The binder covers a broad surface of mycothiol acetyltransferase, formed by helices, strands and the loops between them. Aromatic and aliphatic side chains lie there among charged residues of both signs.

Target sequence: MTAPLEVRDARVEDADAVASIHVRSWRAAYRGLIDQEVLDSLSIPERAANWRRFIAEPLPTSLGILVAVRDGAVLGWASLGSGRDVDGVDDGEVYGIYADPDAWSTGVGRALLTAAEERIVDAGHTRAYLWVLDGNDRADAFYARQSWELDGATKIDERAGFTLREHRRMKMLAR

Starting minibinder, 75 residues: MARPLPDGFALLQTDSRSVRIRSPRGRVFTVKNLDFNNPDKIEARRDDGGDAEADPDYERLAELARKALFKNYLR

A model of the two together, with the target as the first chain:
């Protein structure tokens, strides 16, 4: 029997685990979708320093940084808050949601997404959205099973040194 | 729409690699991340052409900008 999965707010001491999952999940999920040079250059220590600062003093637009824990091990995280896009100013947004690759298909992503939706509803939003990298079929299938629907929006997300092409999914969050 | 930030700052605009932030003294800064793997590496400019790094609000502005830029990279 598997120990129960708990979802809770991140603590500063979770930052190393969160950063490790961040880097490991990017490398696993985005191979073939993001240039290998970019993926190879990712830095867990630099990510951890930033997560520590963000967890210690979140921006006012944040609605939470959640971690999924089993047997004392952090297996995934989600970050959420107010919509960052002009047409989403009144919506909630899931900024990122990742499970450690070794924990894929064990319910971690679903637990995190369910908790994020509850948090967004509790903040007073009736609608939420998220962005998915074009070609990320695993994520698309996962969100579709959770009733997040394509809304037709796309964007080119320019980063320092590379570009992401993304599409948006949205969900009406009934209360 | 301006979104409040701590200490009287306001977030005016965000996109995938830059943010525009208004300081409590009313100056507007555009801040860009220069290195995806080093979120501390930023370029800040005052929109009025003044010296951003010499501005009395610069240190707090840069800290808030780094957090805002880091949030933009969450996927």
């Amino acid at each position: 029997m598997t120990a129960p999965l708990e979802v809770r707010d991140a603590r500063v001491e979770d930052a190393d685990a969160v950063a490790s999952i961040h880097v490991r999940s990017w490398r696993a999920a985005y191979r073939g979708l993001i240039d290998q040079e970019v993926l190879d250059s990712l830095s867990i220590p630099e990510r951890a320093a930033n997560w520590r600062r963000f967890i210690a003093e979140p921006l006012p637009t944040s609605l939470g940084i959640l971690v999924a824990v089993r047997d004392g091990a952090v297996l995934g995280w989600a970050s959420l808050g107010s919509g960052r896009d002009v047409d989403g100013v009144d919506d909630g947004e899931v900024y990122g949601i990742y499970a450690d690759p070794d924990a894929w298909s064990t319910g971690v992503g679903r637990a995190l997404l369910t908790a994020a939706e509850e948090r967004i509803v509790d903040a007073g939003h009736t609608r939420a959205y998220l962005w998915v990298l074009d070609g990320n079929d695993r994520a698309d299938a996962f969100y579709a099973r959770q009733s997040w629907e394509l809304d037709g929006a796309t964007k080119i997300d320019e980063r320092a040194g590379f570009t992401l092409r993304e599409h948006r999914r949205m969900k009406m969050l009934a209360r | 729409m301006a979104r409040p930030l701590p200490d009287g700052f306001a977030l005016l605009q965000t996109d995938s690699r830059s943010v525009r932030i208004r300081s409590p003294r009313g100056r507007v800064f555009t801040v860009k991340n220069l290195d995806f793997n080093n979120p501390d590496k930023i370029e800040a400019r005052r929109d009025d052409g003044g010296d951003a790094e010499a501005d009395p609000d610069y240190e707090r502005l840069a800290e808030l900008a780094r957090k805002a830029l880091f949030k933009n990279y969450l996927r």

All structures and binding outcomes here come from computational prediction, not from measurement. Each variant is made from, and compared with, the working design, meaning the best one so far.

## Binder position 38

What does mutating asparagine 38 to aspartate do?

Result: Affinity is expected to stay about the same, and the mutation is not kept. The loop residue Asn38 rests against target Glu46. Aspartate puts a like charge beside that glutamate, yet the site seems to tolerate it.

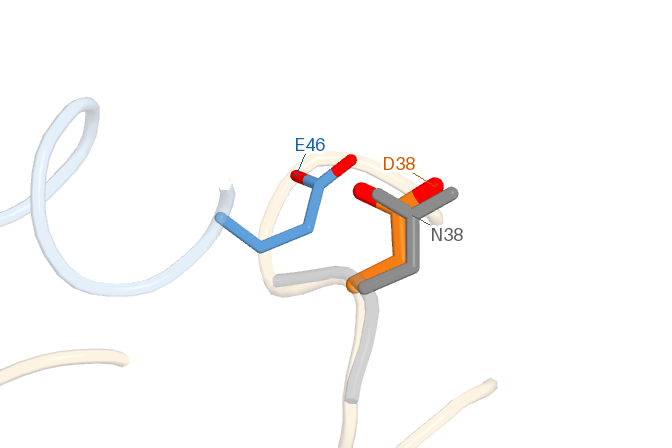
Asparagine 38 to aspartate beside target Glu46, with the old side chain gray, the new one orange and target residues blue. Dashes in these pictures mark polar contacts in a single prediction; the discussion ignores those that don't recur across predictions.

## Binder position 14

How does threonine 14 to alanine fare?

Result: The change is computed to be neutral and is set aside. Thr14, on the second strand, only grazes target Arg84, so there is probably little to lose. Alanine makes no lasting contact, while binder Arg17 gains one with target Arg159.

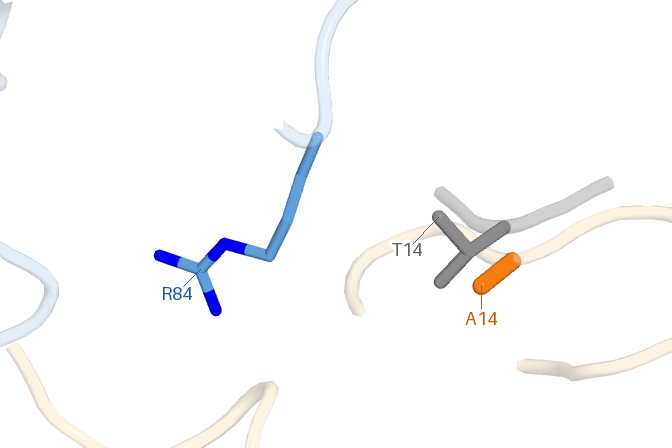
Threonine 14 to alanine, with target Arg84.

## Binder position 70

What follows from phenylalanine 70 to leucine?

Result: This variant is predicted to bind far more weakly and is dropped. From the binder's helix, Phe70 lies against target Asn50, Trp51 and Phe54. With leucine, no reliable binding arrangement emerges, suggesting that this aromatic patch needs a broad, flat ring.

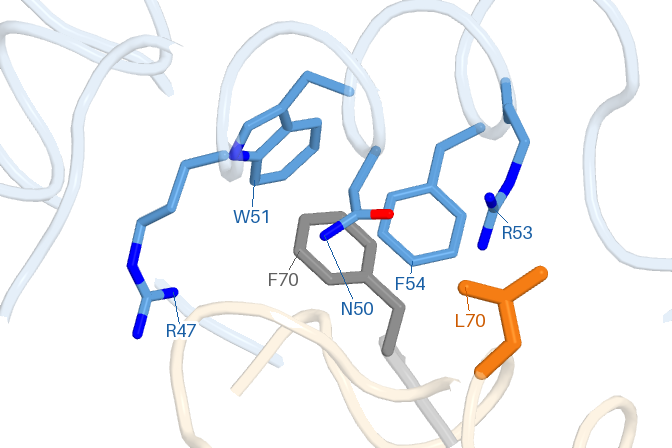
Phenylalanine 70 to leucine, near target Asn50, Trp51 and Phe54.

## Binder position 36

How does the complex respond to phenylalanine 36 to leucine?

Result: The mutation is expected to reduce affinity sharply, so phenylalanine stays. Phe36 reaches from a loop to target Trp26, Val38, Leu42 and Phe162. The leucine variant cannot be placed on the target with confidence. Leucine is also hydrophobic, but may be too small to span this cluster.

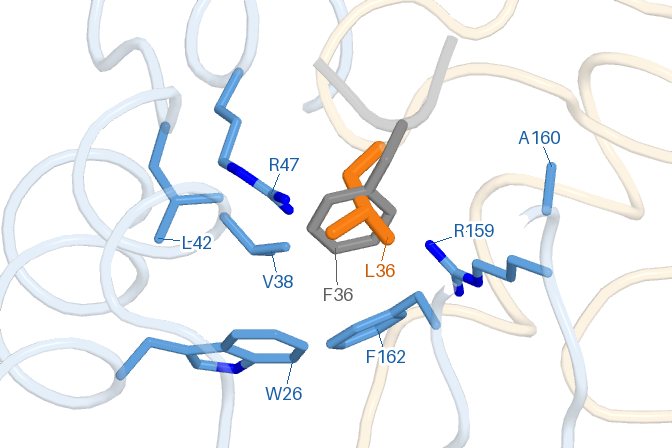
Phenylalanine 36 to leucine, among target Trp26, Val38, Leu42 and Phe162.

## Binder positions 37 and 72

What happens with asparagine 37 to aspartate plus asparagine 72 to tryptophan?

Result: The pair is computed to be unfavorable and is discarded. The loop residue Asn37 hydrogen-bonds to both side chain and backbone of target Ser41. Aspartate, lacking the amide donor, keeps only the side-chain bond. In the helix, Asn72's backbone bonds to target Arg159, whereas Trp72 finds no stable partner. Either mutation could be responsible.

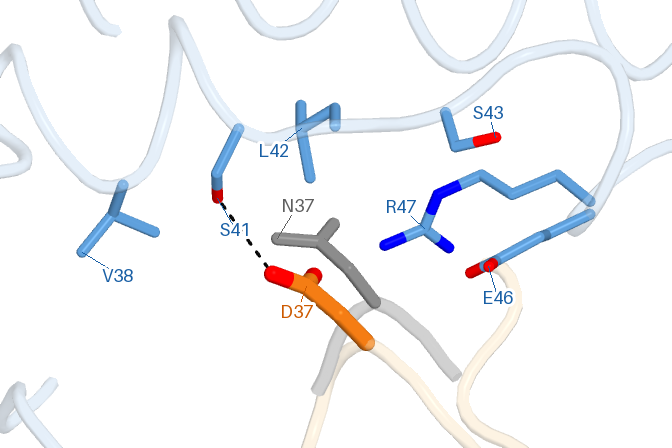
Asparagine 37 to aspartate, near target Ser41, Leu42 and Ser43.

## Binder position 67

What is the effect of lysine 67 to arginine?

Result: The variant is predicted to bind about as tightly, and lysine is retained. Both long, positive side chains reach from the helix to touch target Leu59, form a salt bridge with target Glu57 and hydrogen-bond to its backbone. That shared chemistry probably makes them interchangeable.

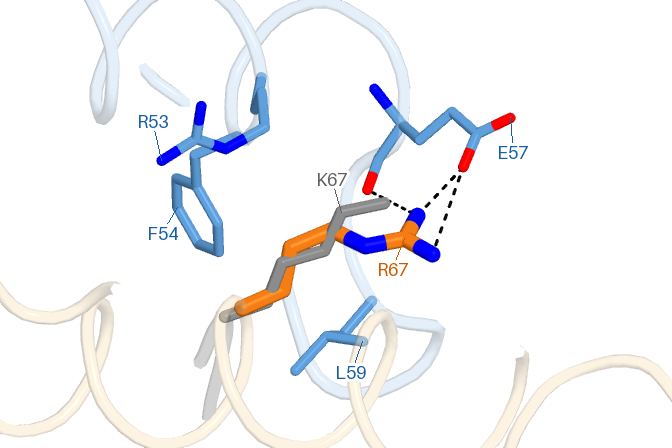
Lysine 67 to arginine, beside target Glu57 and Leu59.

## Binder position 4

Does mutating proline 4 to serine matter?

Result: Expected affinity is essentially unchanged, so the working design stands. Either residue, on the first strand, merely brushes target Pro60. Binder Ser16 loses a hydrogen bond to the backbone of target Glu158, without evident cost.

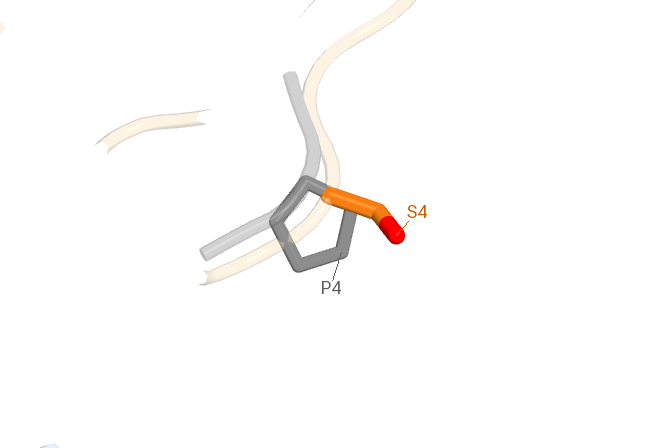
Proline 4 to serine, with no target residue close enough to draw.

## Binder position 17

What comes of arginine 17 to glutamine?

Result: This swap is computed to make little difference and is not adopted. The loop residue Arg17 has only glancing contact with target Glu158, while glutamine leans on target Arg159. The positive charge apparently contributes little here.

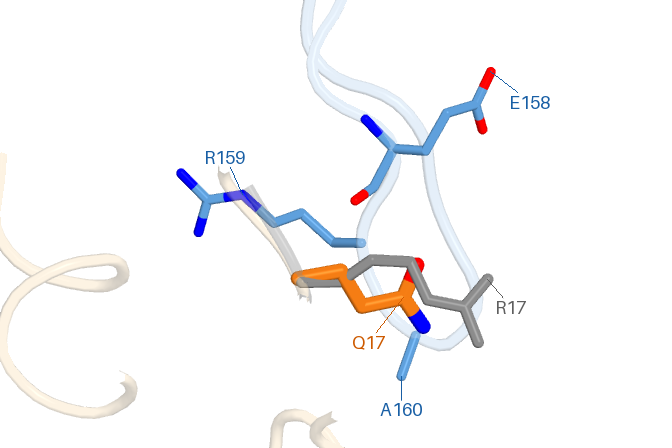
Arginine 17 to glutamine, near target Glu158 and Arg159.

## Binder position 73

How does tyrosine 73 to glutamine turn out?

Result: The mutation is expected to enhance affinity and enters the working design. Near the end of the helix, Tyr73 only skims target His22, Trp26 and Arg159. Gln73 settles against Arg159 and hydrogen-bonds to it through its own backbone, as binder Asn72 did before. Binder Lys67 and Lys71 also gain contact with target Phe54 and Leu59, respectively. The slimmer side chain may let the helix seat better.

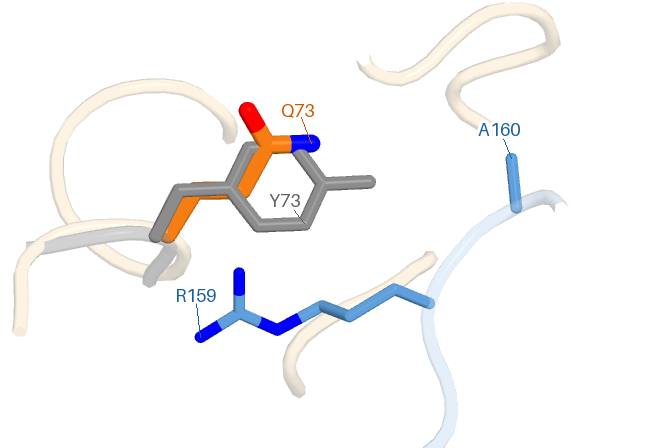
Tyrosine 73 to glutamine, beside target Arg159 and Ala160.

## Binder positions 67 and 73

What do lysine 67 to alanine and glutamine 73 to tryptophan do together?

Result: The variant is predicted to bind much more weakly, and neither mutation is kept. Alanine gives up the salt bridge and hydrogen bond to target Glu57 and the contact with Phe54. Binder Arg60 loses its bridge to Glu57 too. Trp73 trades target Arg159 for His22 and Arg47. Lost charge pairing and added bulk are both plausible causes, and this variant cannot separate them.

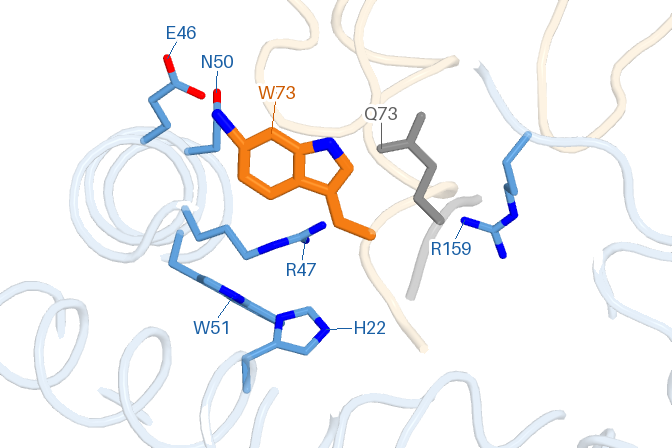
Glutamine 73 to tryptophan, near target His22, Arg47 and Arg159.

## Binder position 74

What does leucine 74 to methionine bring?

Result: The change is computed to be favorable and is carried forward. Just past the helix, Leu74 contacts target Trp51 and Tyr95. Methionine keeps both and adds Phe54, although the backbone hydrogen bond to target Arg84 disappears. Its longer, flexible chain probably fits better among the aromatic rings.

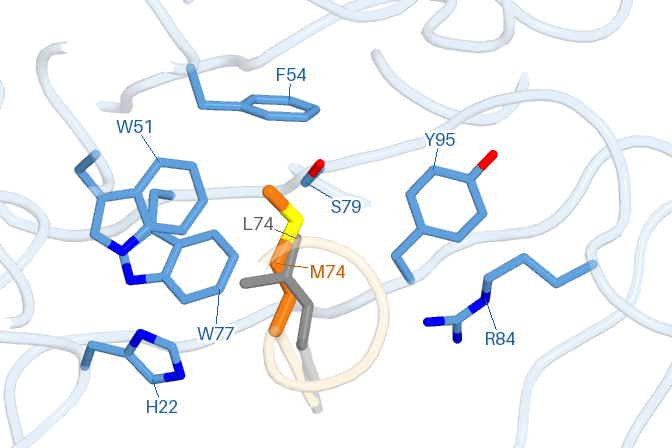
Leucine 74 to methionine, among target Trp51, Phe54 and Tyr95.

## Binder positions 16 and 71

How does serine 16 to glycine fare alongside lysine 71 to arginine?

Result: This variant is predicted to bind more tightly and becomes the working design. In the loop, Gly16's backbone replaces serine's side chain in hydrogen-bonding to target Asp157. In the helix, Arg71 keeps lysine's contacts with target Phe54, Leu59, Thr61, Arg84 and Tyr95, despite bringing its charge near Arg84. Elsewhere, binder Arg3 meets target Val89, and binder Gln73's backbone bonds to target His22. Neither mutation can be credited alone.

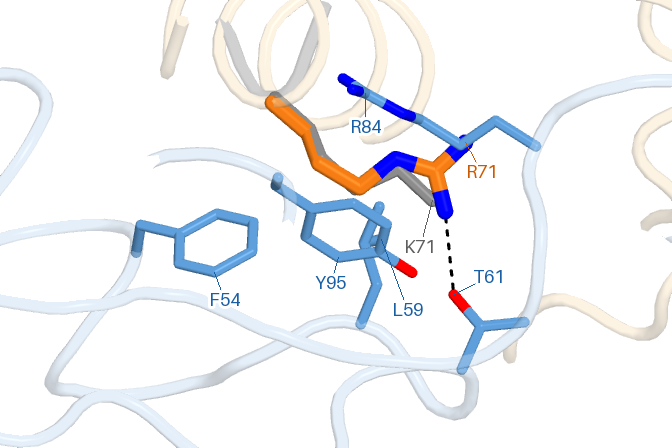
Lysine 71 to arginine, with target Phe54, Leu59, Thr61, Arg84 and Tyr95.

## Binder positions 6 and 15

What about proline 6 to asparagine with aspartate 15 to glutamate?

Result: Together they are expected to enhance affinity, and both are kept. Local contacts at these strand positions do not explain why: residue 6 still rests on target Pro60, and residue 15 still hardly reaches target Asp157. The benefit may be indirect, since binder Arg3 now touches target Arg84 and hydrogen-bonds to the backbone of Asp85.

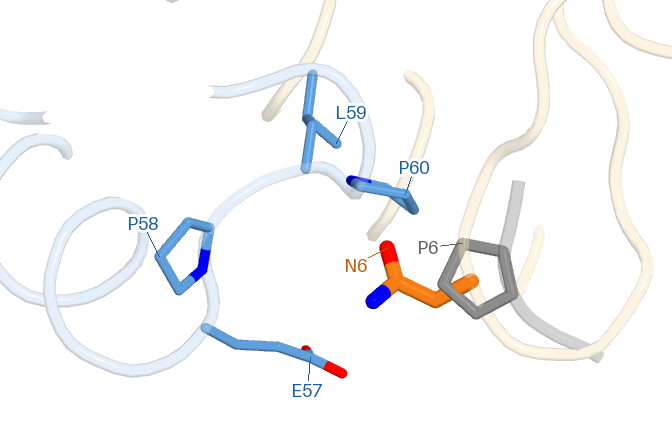
Proline 6 to asparagine, near target Leu59 and Pro60.

## Binder positions 1 and 16

What is the outcome of methionine 1 to isoleucine with glycine 16 to glutamine?

Result: The combination is computed to be unfavorable and is left behind. Isoleucine loses Met1's contact with target Val89, and Gln16 lies against target Asp157 without glycine's backbone hydrogen bond. Binder Arg3 also lets go of target Arg84, Asp85 and Val89. A loosened N-terminus may contribute, but neither mutation is tested alone.

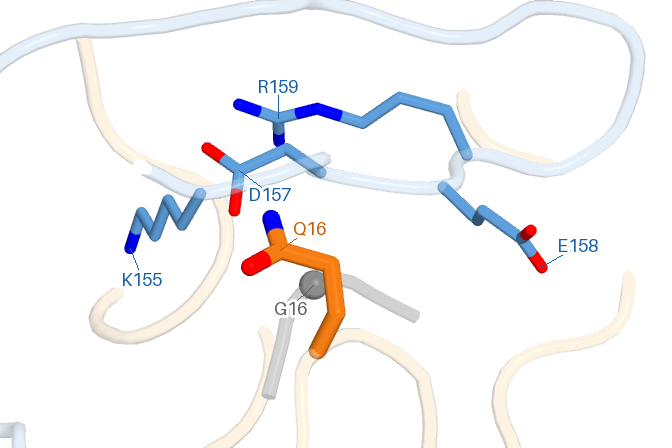
Glycine 16 to glutamine, near target Asp157 and Glu158.

## Binder position 74

How does methionine 74 to arginine affect the complex?

Result: The mutation is expected to reduce affinity greatly, so methionine remains. Met74 now nestles among target Trp51, Phe54, Trp77 and Tyr95, of which arginine keeps only Tyr95. Binder Arg3 again loses its hold around target Arg84. This hydrophobic pocket probably accommodates a charged group poorly.

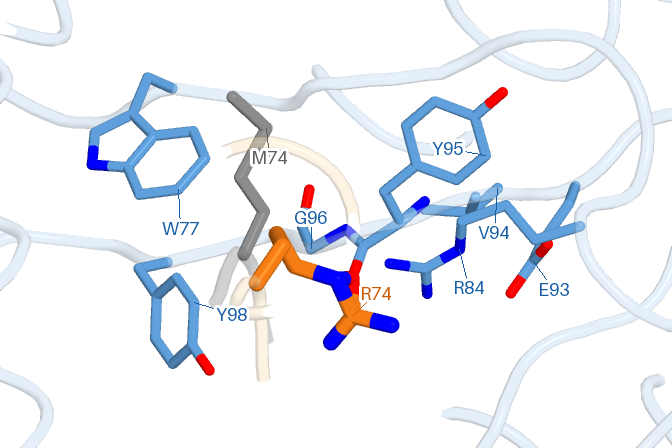
Methionine 74 to arginine, near target Trp77, Arg84 and Tyr95.

## What this target wants

The best design carries proline 6 to asparagine, aspartate 15 to glutamate, serine 16 to glycine, lysine 71 to arginine, tyrosine 73 to glutamine and leucine 74 to methionine. It is predicted to bind far more tightly than the starting design, with a confidently modelled interface.

Best sequence: MARPLNDGFALLQTEGRSVRIRSPRGRVFTVKNLDFNNPDKIEARRDDGGDAEADPDYERLAELARKALFRNQMR

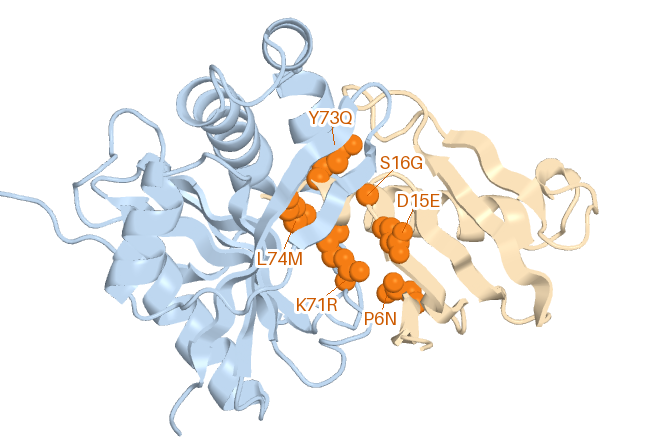
The final complex, with the target pale blue, the binder pale orange and side chains that differ from the start as orange spheres.

The predictions favor three hydrophobic anchors on the binder: Phe36 against target Trp26, Leu42 and Phe162; Phe70 against target Asn50 and Trp51; and Met74 in the aromatic pocket of target Trp51, Phe54, Trp77 and Tyr95. Around them, they favor glutamine over tyrosine at binder position 73 and accept lysine or arginine at 67, facing target Glu57.

Support is less direct for binder Asn37 beside target Ser41, Gly16 beside target Asp157, Arg71 against target Phe54 and Tyr95, and Met1 near target Val89, since these change only in pairs. Binder positions 4, 14, 17 and 38 tolerate the substitutions tried.

Above all, the predictions argue against shrinking either anchoring phenylalanine to leucine, placing arginine at binder position 74, or combining alanine at 67 with tryptophan at 73.